Biochemist: The target is a HicB family antitoxin from a Chitinophaga type II toxin-antitoxin system, possibly just one domain: MERFSFDLPAKDYCPVKIQGYTFEDDQGCFHAHLPGLDLTGYGASRREAKDCLEVVLRAYFKDMLEKGLLEEDLAVRGWTFGDELIWPPLDDNTGLEDMLELIKSGSPVRGFTCTLDMPQPQAYVS

The starting binder is a nanobody: QVQLVESGGGLVQPGGRLRLSCAASGFIDDIILMQWYRQSPGTERELVAAIFIFGNFTDYGDSVKGRFTISRDNAKTTVYLEMNSLKPEDTATYYCSAYVDDRYYWGRGTQVTVSS

A model of the two together, with the target as the first chain:
Amino acid sequence: MERFSFDLPAKDYCPVKIQGYTFEDDQGCFHAHLPGLDLTGYGASRREAKDCLEVVLRAYFKDMLEKGLLEEDLAVRGWTFGDELIWPPLDDNTGLEDMLELIKSGSPVRGFTCTLDMPQPQAYVS
Amino acid sequence: QVQLVESGGGLVQPGGRLRLSCAASGFIDDIILMQWYRQSPGTERELVAAIFIFGNFTDYGDSVKGRFTISRDNAKTTVYLEMNSLKPEDTATYYCSAYVDDRYYWGRGTQVTVSS
């Protein structure tokens, strides 16, 4: 199981389990994709794509935290919020539909479960 | 390695209902997709329903859409197929499948027979 931690200047972190997928495109490039965030890393191998994905994730969270926009952007992406948890989106599964079609066609798709240390959003008030 | 055990099959009259269960055990953390397939003698195995273990996506074969529902328990170890308005053409062996690391694992199947 993969774990992504970003060591960013955030008040607190909430660990969230999220599903990711790796696959090879028709040009031989590997993708590591997180449907819940619609973010992708690329590389010459599944490992390199995941390493790239970690860099992409760090850049995303850094940018959103510096702008104070993280909660708003996650809400647009369909994440729901409770007092203690940030939950990944459960609707609009277009990326999952595409992934199912790849699986049905016999293209090698490999899943990975990861723990994402989500910076706690500053914007909500209890 | 993943083990899958189906249950809930049986004999039912047309218009009836059944609920199939598929219990997964072993190294289940890497399962990304669970499915129900069915096969009648002399036919090819056909997709009935699919569900991603994480997320909210389900898919159905055209012949069962609106009548069958796939779901899972909160522990993600059991997947269900709720079958309503059963027809004689639904008679088949129903197989549970798990997709893990670009390969499928299969259960042994459970028989559903819809007959007067």

Numbering runs sequentially along each chain, without an antibody scheme. How does the nanobody sit?

Structural biologist: Its CDR1 and CDR2 cover a largely hydrophobic patch, including the target's helical Leu96, Leu100 and Ile103, while CDR3 meets the target's Pro108, Val109 and Arg110. All structures and outcomes here are computed, and experiments might disagree.

Biochemist: What about the binder mutations Leu33Val + Phe57Ile + Tyr99His + Tyr104Leu?

Structural biologist: Leu33 rests on target Leu100 and Ile103, and Phe57 on Asn93, Leu96, Glu97 and Leu100. Tyr99 contacts Ile103 and hydrogen-bonds to Val109's backbone; Tyr104 grazes Ile103. The design underperforms in silico, with no reliable pose. Shrinking so many side chains may leave the patch poorly covered.

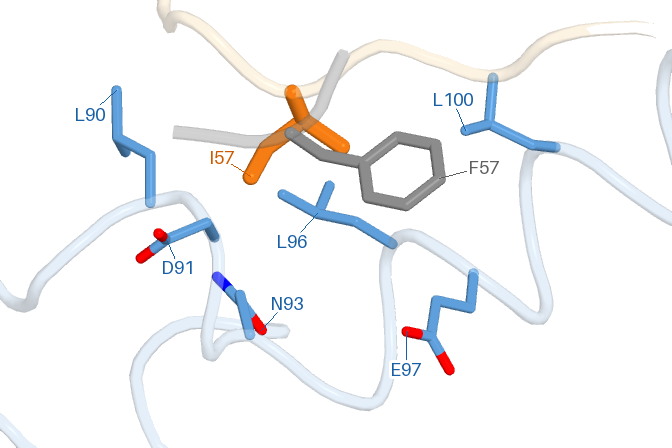
Phe57Ile near target Leu96 and Leu100, with the old side chain gray, the new orange and target residues blue. Throughout, dashed lines are the polar contacts of just the one model drawn; some don't hold up in repeat predictions, and the text doesn't count them.

Biochemist: And Ile32Asn + Phe54His + Asp102Ile?

Structural biologist: Ile32 touches target Tyr21 and Gly111, and Phe54 touches Gln19. Asp102 has a backbone hydrogen bond with Val109 and a salt bridge to Arg110. The modelled interface deteriorates and the placement becomes uncertain, perhaps partly because isoleucine cannot pair with arginine's charge.

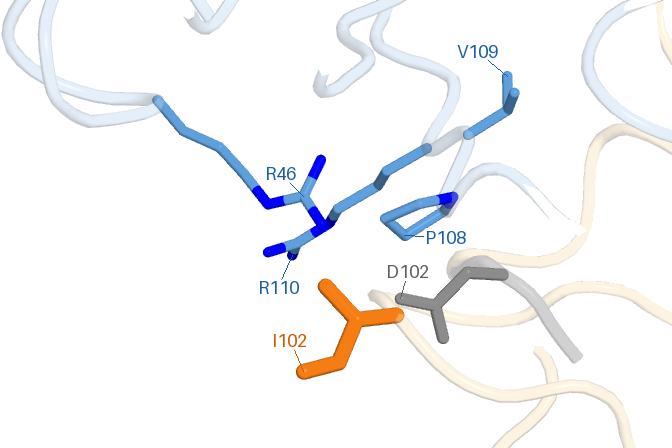
Asp102Ile beside target Val109 and Arg110.

Biochemist: Phe52Pro + Tyr104Phe?

Structural biologist: In CDR2, Phe52 contacts target Tyr21, Leu96 and Leu100; Tyr104 only brushes Ile103. This design outperforms the start in silico and becomes the running best. Pro52 meets target Met99 and Leu100, and Phe104 settles against Ile103, although binder Ile32 leaves Tyr21. Less bulk at 52 or a less polar ring at 104 could suit the hydrophobic helix.

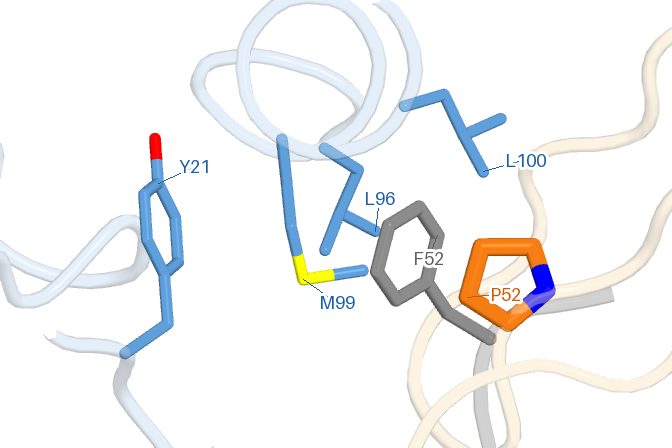
Phe52Pro with target Tyr21, Met99 and Leu100.

Biochemist: From there, Ile28Thr + Asp29Phe + Ile32Leu + Asn56Arg?

Structural biologist: Ile28 and Asp29 have no lasting contacts, and Ile32 touches target Gly111. Asn56 lies against Asp91 and hydrogen-bonds to Leu90's backbone. The set is predicted to be damaging. Leu32 additionally reaches Met99 and Val109, but Arg56 only skims Asp91, and binder Phe57 loses a backbone hydrogen bond to Asn93. The lost bonds may outweigh the added packing.

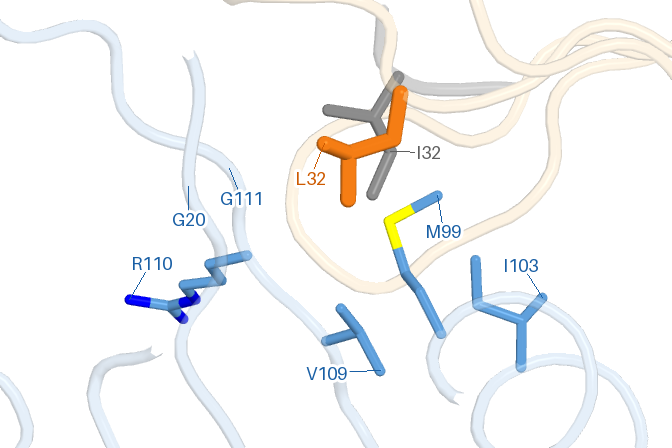
Ile32Leu among target Met99, Val109 and Gly111.

Biochemist: Phe54Ile + Phe57Leu + Tyr99Leu + Asp101Ser?

Structural biologist: Phe54 now touches target Gln19, Leu96 and Met99. Phe57 and Tyr99 lie along the helix, and Asp101 grazes Val109 and Arg110. The design is much less likely to bind, by the model, and has no dependable pose. Removing these rings together may cost too much packing.

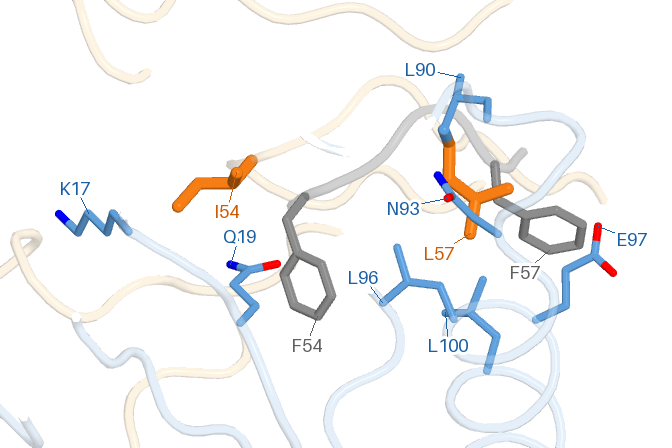
Phe57Leu and Phe54Ile near target Gln19, Leu96 and Leu100.

Biochemist: Ile32Met + Leu33Ile + Phe54Asp + Phe57Lys?

Structural biologist: The old residues span target Gly111, Gln19 and the helix face. The modelled interface deteriorates sharply, leaving no trustworthy pose. Charges beside Leu96 would plausibly be costly to bury.

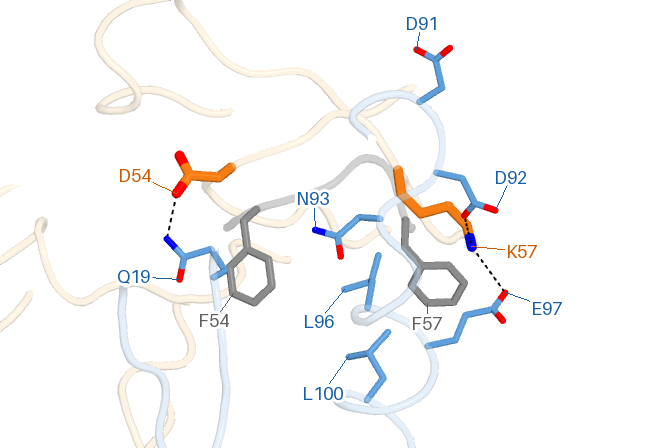
Phe57Lys and Phe54Asp near target Gln19, Leu96 and Glu97.

Biochemist: Leu33Ile + Phe57Arg + Phe104His?

Structural biologist: Leu33 and Phe57 share target Leu100, and Phe104 touches Ile103. The design underperforms badly in silico and cannot be placed reliably. Arginine and histidine probably suit these nonpolar partners poorly.

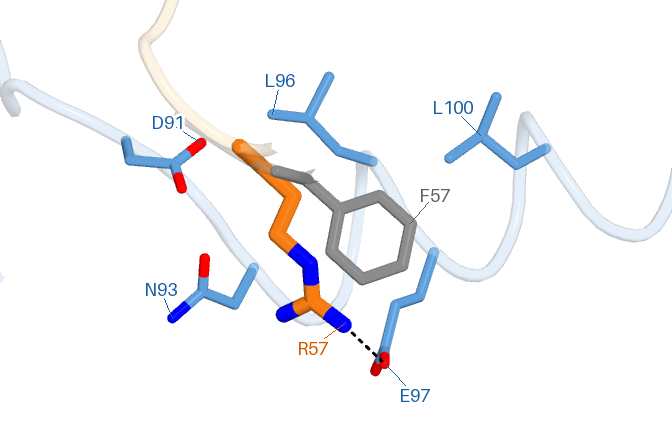
Phe57Arg near target Leu96, Glu97 and Leu100.

Biochemist: Ile32Val + Leu33Ile + Asn56Leu + Asp59Ile?

Structural biologist: Ile32 and Leu33 contact target Gly111 and the helix, Asn56 bonds to Leu90, and Asp59 forms a salt bridge with target Lys104. These are predicted to be very damaging, with no settled pose. The missing polar partners could matter, as could Leu33's altered branching.

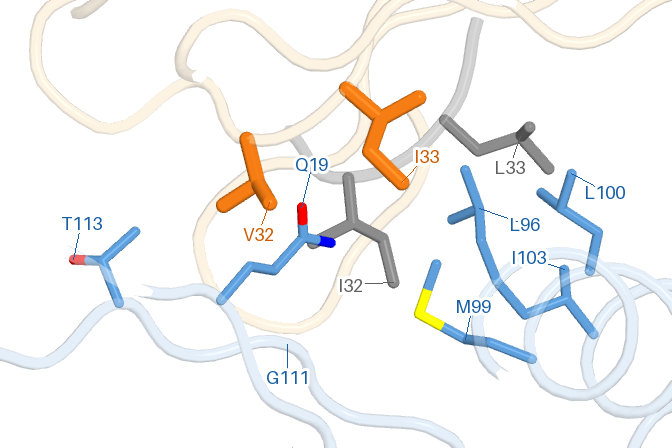
Ile32Val and Leu33Ile near target Leu100, Ile103 and Gly111.

Biochemist: Pro52Tyr + Asp101Gln + Asp102Leu?

Structural biologist: Pro52 sits on target Met99 and Leu100; Asp101 brushes Arg110, and Asp102 pairs with it. By the model, binding becomes far less likely, and the pose is unresolved. Restored bulk at 52 or the loss of both acids might be responsible.

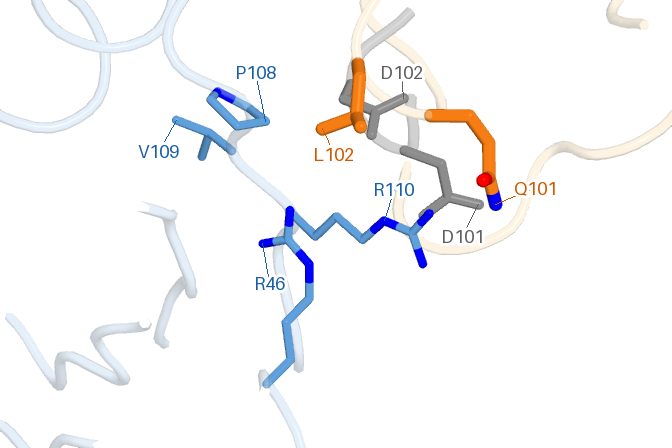
Asp102Leu and Asp101Gln near target Val109 and Arg110.

Biochemist: Phe54Val + Phe57Met + Asp59Val + Tyr99Phe?

Structural biologist: Both phenylalanines touch target Leu96, Asp59 pairs with Lys104, and Tyr99 bonds to Val109. The design underperforms in silico, without a convincing pose. Staying hydrophobic may not compensate for losing a charge pair and a hydroxyl.

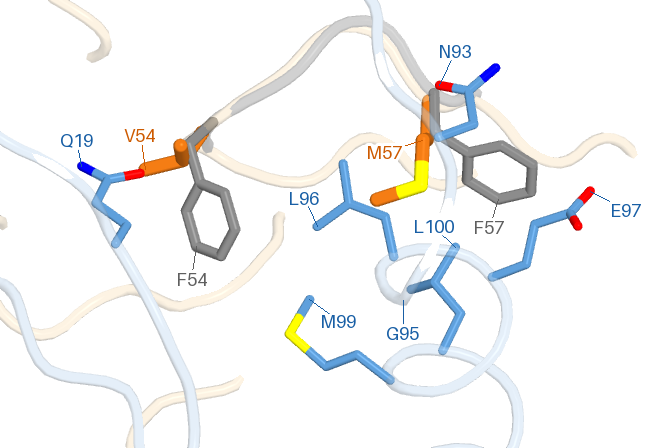
Phe57Met and Phe54Val, overlaid on the earlier pose, near target Gln19 and Leu96.

Biochemist: Gly55Asp + Tyr99Phe + Asp101Glu?

Structural biologist: Gly55 skims target Leu90 and Leu96, Tyr99 bonds to Val109, and Asp101 is peripheral. The modelled interface deteriorates greatly, and no clear pose emerges. Tyrosine's hydroxyl may matter, or the CDR2 turn may need glycine's flexibility.

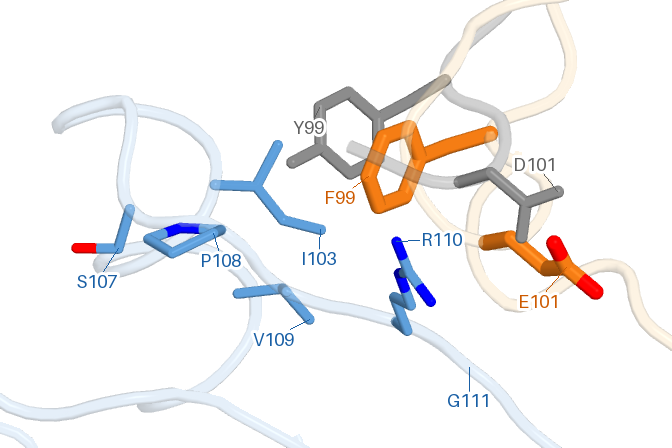
Tyr99Phe and Asp101Glu near target Ile103, Val109 and Arg110.

Biochemist: Phe54Asp + Asp59Val?

Structural biologist: Phe54 contacts target Gln19, Leu96 and Met99, while Asp59 holds Lys104. The pair is predicted to be highly damaging, and the placement is unreliable. It likely puts charge against a nonpolar surface while removing it from a useful salt bridge.

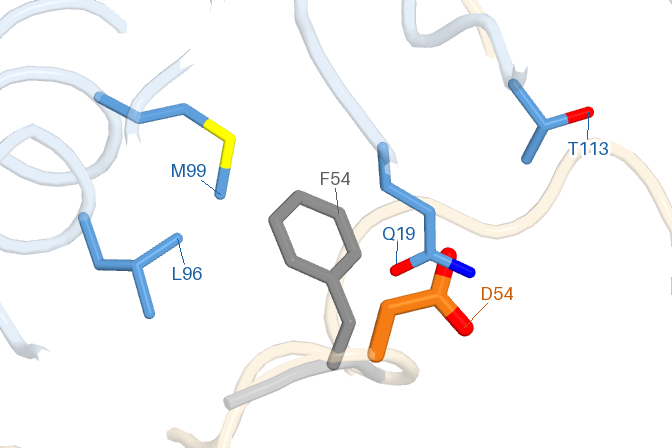
Phe54Asp, overlaid on the earlier pose, near target Gln19, Leu96 and Met99.

Biochemist: Ile32Leu + Pro52Val + Asn56Arg + Phe57Val?

Structural biologist: Ile32 touches target Gly111, Pro52 touches Met99 and Leu100, Asn56 meets Leu90 and Asp91, and Phe57 stretches from Asn93 to Leu100. The modelled interface improves, making this the running best. Leu32 adds Met99 and Val109, Val52 contacts Leu96 and Met99, Arg56 lies against Asp91, and Val57 keeps Leu96 and Glu97. Leu32 and Arg56 also appeared in a losing design, so context matters; the compact valines may let CDR2 fit better.

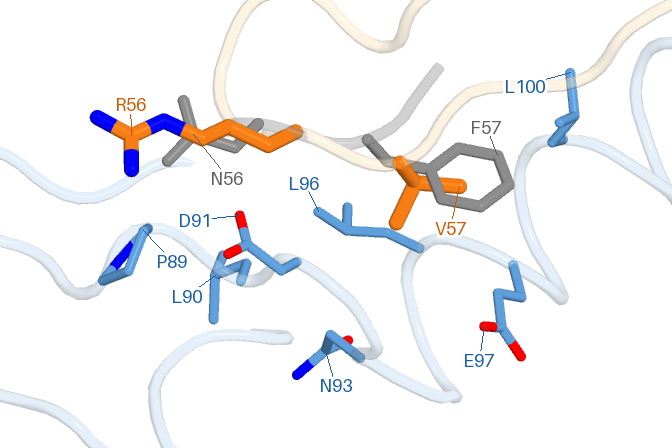
Phe57Val and Asn56Arg near target Asp91, Leu96 and Glu97.

Biochemist: On that design, Ile31Arg + Leu32Tyr + Leu33Asp + Asp102Thr?

Structural biologist: Ile31 makes no stable contact, the leucines cover target Met99, Leu100, Ile103 and Val109, and Asp102 pairs with Arg110. It underperforms severely in silico, with no credible pose. An acid facing the hydrophobic helix is one likely cause, the lost salt bridge another.

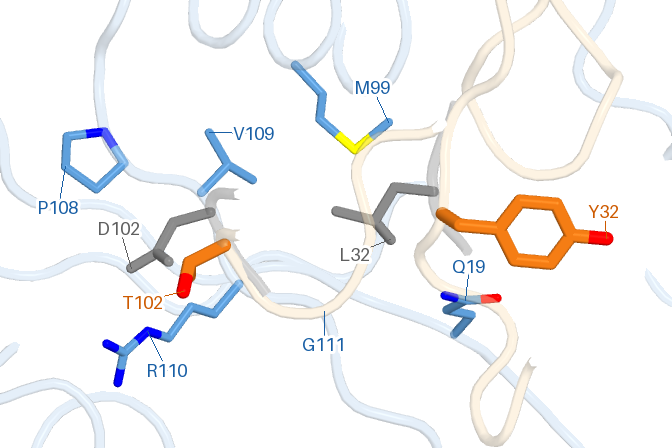
Asp102Thr and Leu32Tyr, overlaid on the earlier pose, near target Met99 and Arg110.

Biochemist: Asp30Asn + Phe54Ile + Val100Lys?

Structural biologist: Asp30 and Val100 have no steady partners. Phe54 touches target Gln19, Leu96 and Met99, with a backbone hydrogen bond to Trp87. The combination is predicted to be advantageous and becomes the running best. Asn30 contacts Gly111 and Phe112 and hydrogen-bonds to Thr113. Ile54 keeps Gln19 and Leu96, Lys100 stays unengaged, and the binder's framework Lys76 gains a hydrogen bond to Gln19. These new bonds to the target's strands may explain the gain.

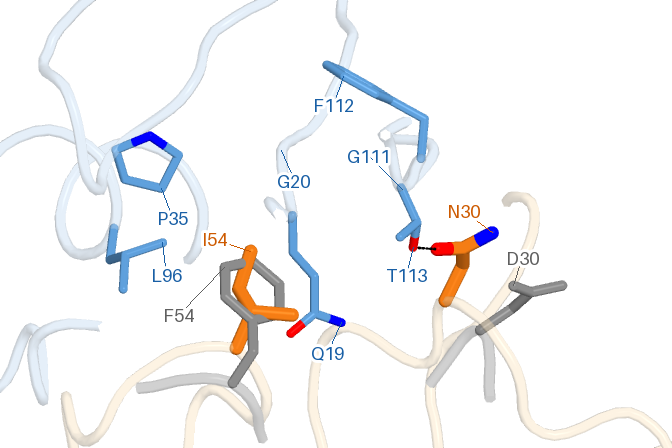
Phe54Ile and Asp30Asn near target Gln19, Leu96 and Thr113.

Biochemist: Next, Asn30Val + Ile54Leu?

Structural biologist: Asn30 bonds to target Thr113, and Ile54 touches Gln19 and Leu96. The design is less likely to bind, by the model. Both positions keep their packing, but the Thr113 bond disappears, as do binder Lys76's bond to Gln19 and Arg56's to Leu90. Arg56 gains a salt bridge to Asp91 and Val52 reaches Leu100, apparently without compensating.

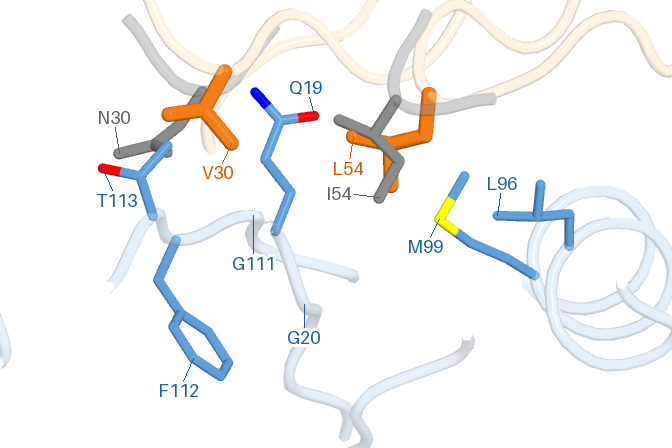
Ile54Leu and Asn30Val near target Gln19, Leu96 and Thr113.

Biochemist: Asn30Ser + Gly55Pro + Asp59Asn + Asp102Leu?

Structural biologist: Asn30 bonds to target Thr113, Gly55 brushes Pro89, Leu90 and Leu96, and the aspartates pair with Lys104 and Arg110. The modelled interface deteriorates drastically, with no firm pose. Neither salt bridge can form, and proline may distort the turn.

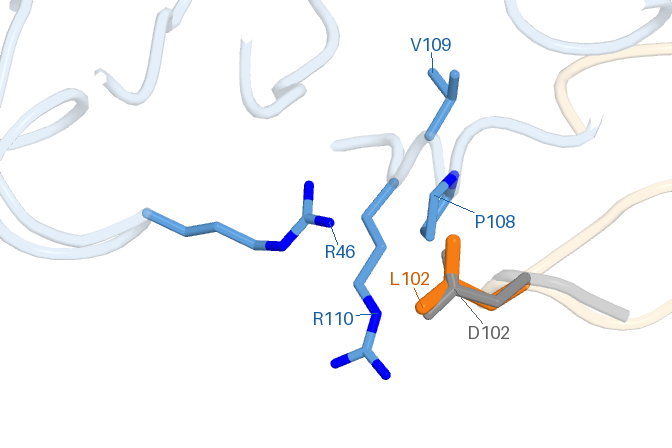
Asp102Leu, overlaid on the earlier pose, near target Pro108 and Arg110.

Biochemist: Arg56Asn + Asp102Pro?

Structural biologist: Arg56 has backbone hydrogen bonds with target Pro89 and Leu90, while Asp102 engages Pro108, Val109 and Arg110. The design underperforms in silico. Asn56 keeps the Pro89 bond and trades Leu90 for Asp91, but Pro102 disengages. Binder Asp101 now touches Val109 and Arg110, and Leu32 reaches Ile103, which probably cannot replace Asp102's bonds.

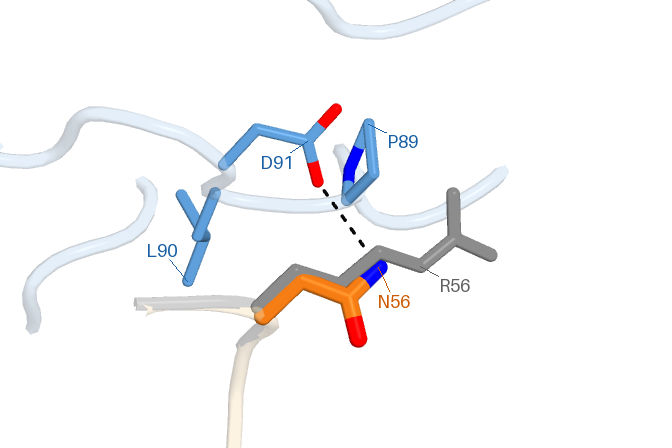
Arg56Asn beside target Pro89, Leu90 and Asp91.

Biochemist: Which design is best overall?

Structural biologist: The one completed by Asp30Asn + Phe54Ile + Val100Lys, which also carries Ile32Leu + Phe52Val + Asn56Arg + Phe57Val + Tyr104Phe. It far outperforms the start in silico, with a confidently predicted interface: QVQLVESGGGLVQPGGRLRLSCAASGFIDNILLMQWYRQSPGTERELVAAIVIIGRVTDYGDSVKGRFTISRDNAKTTVYLEMNSLKPEDTATYYCSAYKDDRFYWGRGTQVTVSS

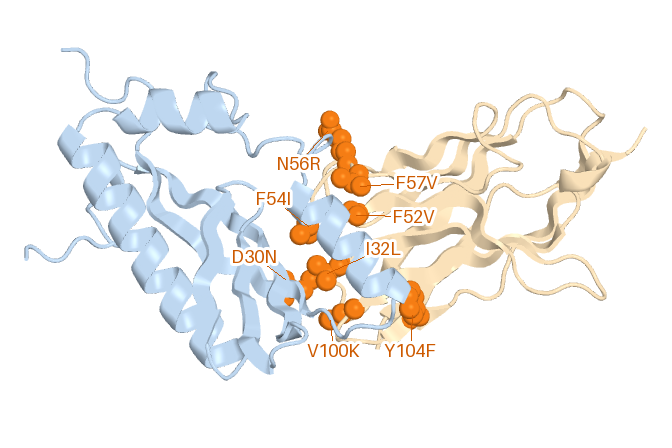
The final complex, target pale blue and binder pale orange, with side chains differing from the start as orange spheres.

Biochemist: What does this target want from a binder?

Structural biologist: The predictions favor hydrophobic cover for the target's Leu96, Met99, Leu100 and Ile103: binder leucines at 32 and 33, compact branched residues at 52, 54 and 57, and aromatics at 99 and 104. Around that, they favor binder Asp59 and Asp102 opposite target Lys104 and Arg110, and hydrogen bonds from Asn30 to Thr113, Lys76 to Gln19, Tyr99 to Val109, and Arg56's backbone to Pro89 and Leu90. They disfavor charges at 33, 54 or 57, and replacing Leu33, Gly55, Asp59, Tyr99 or Asp102. Since mutations always come in groups, each individual preference remains an inference.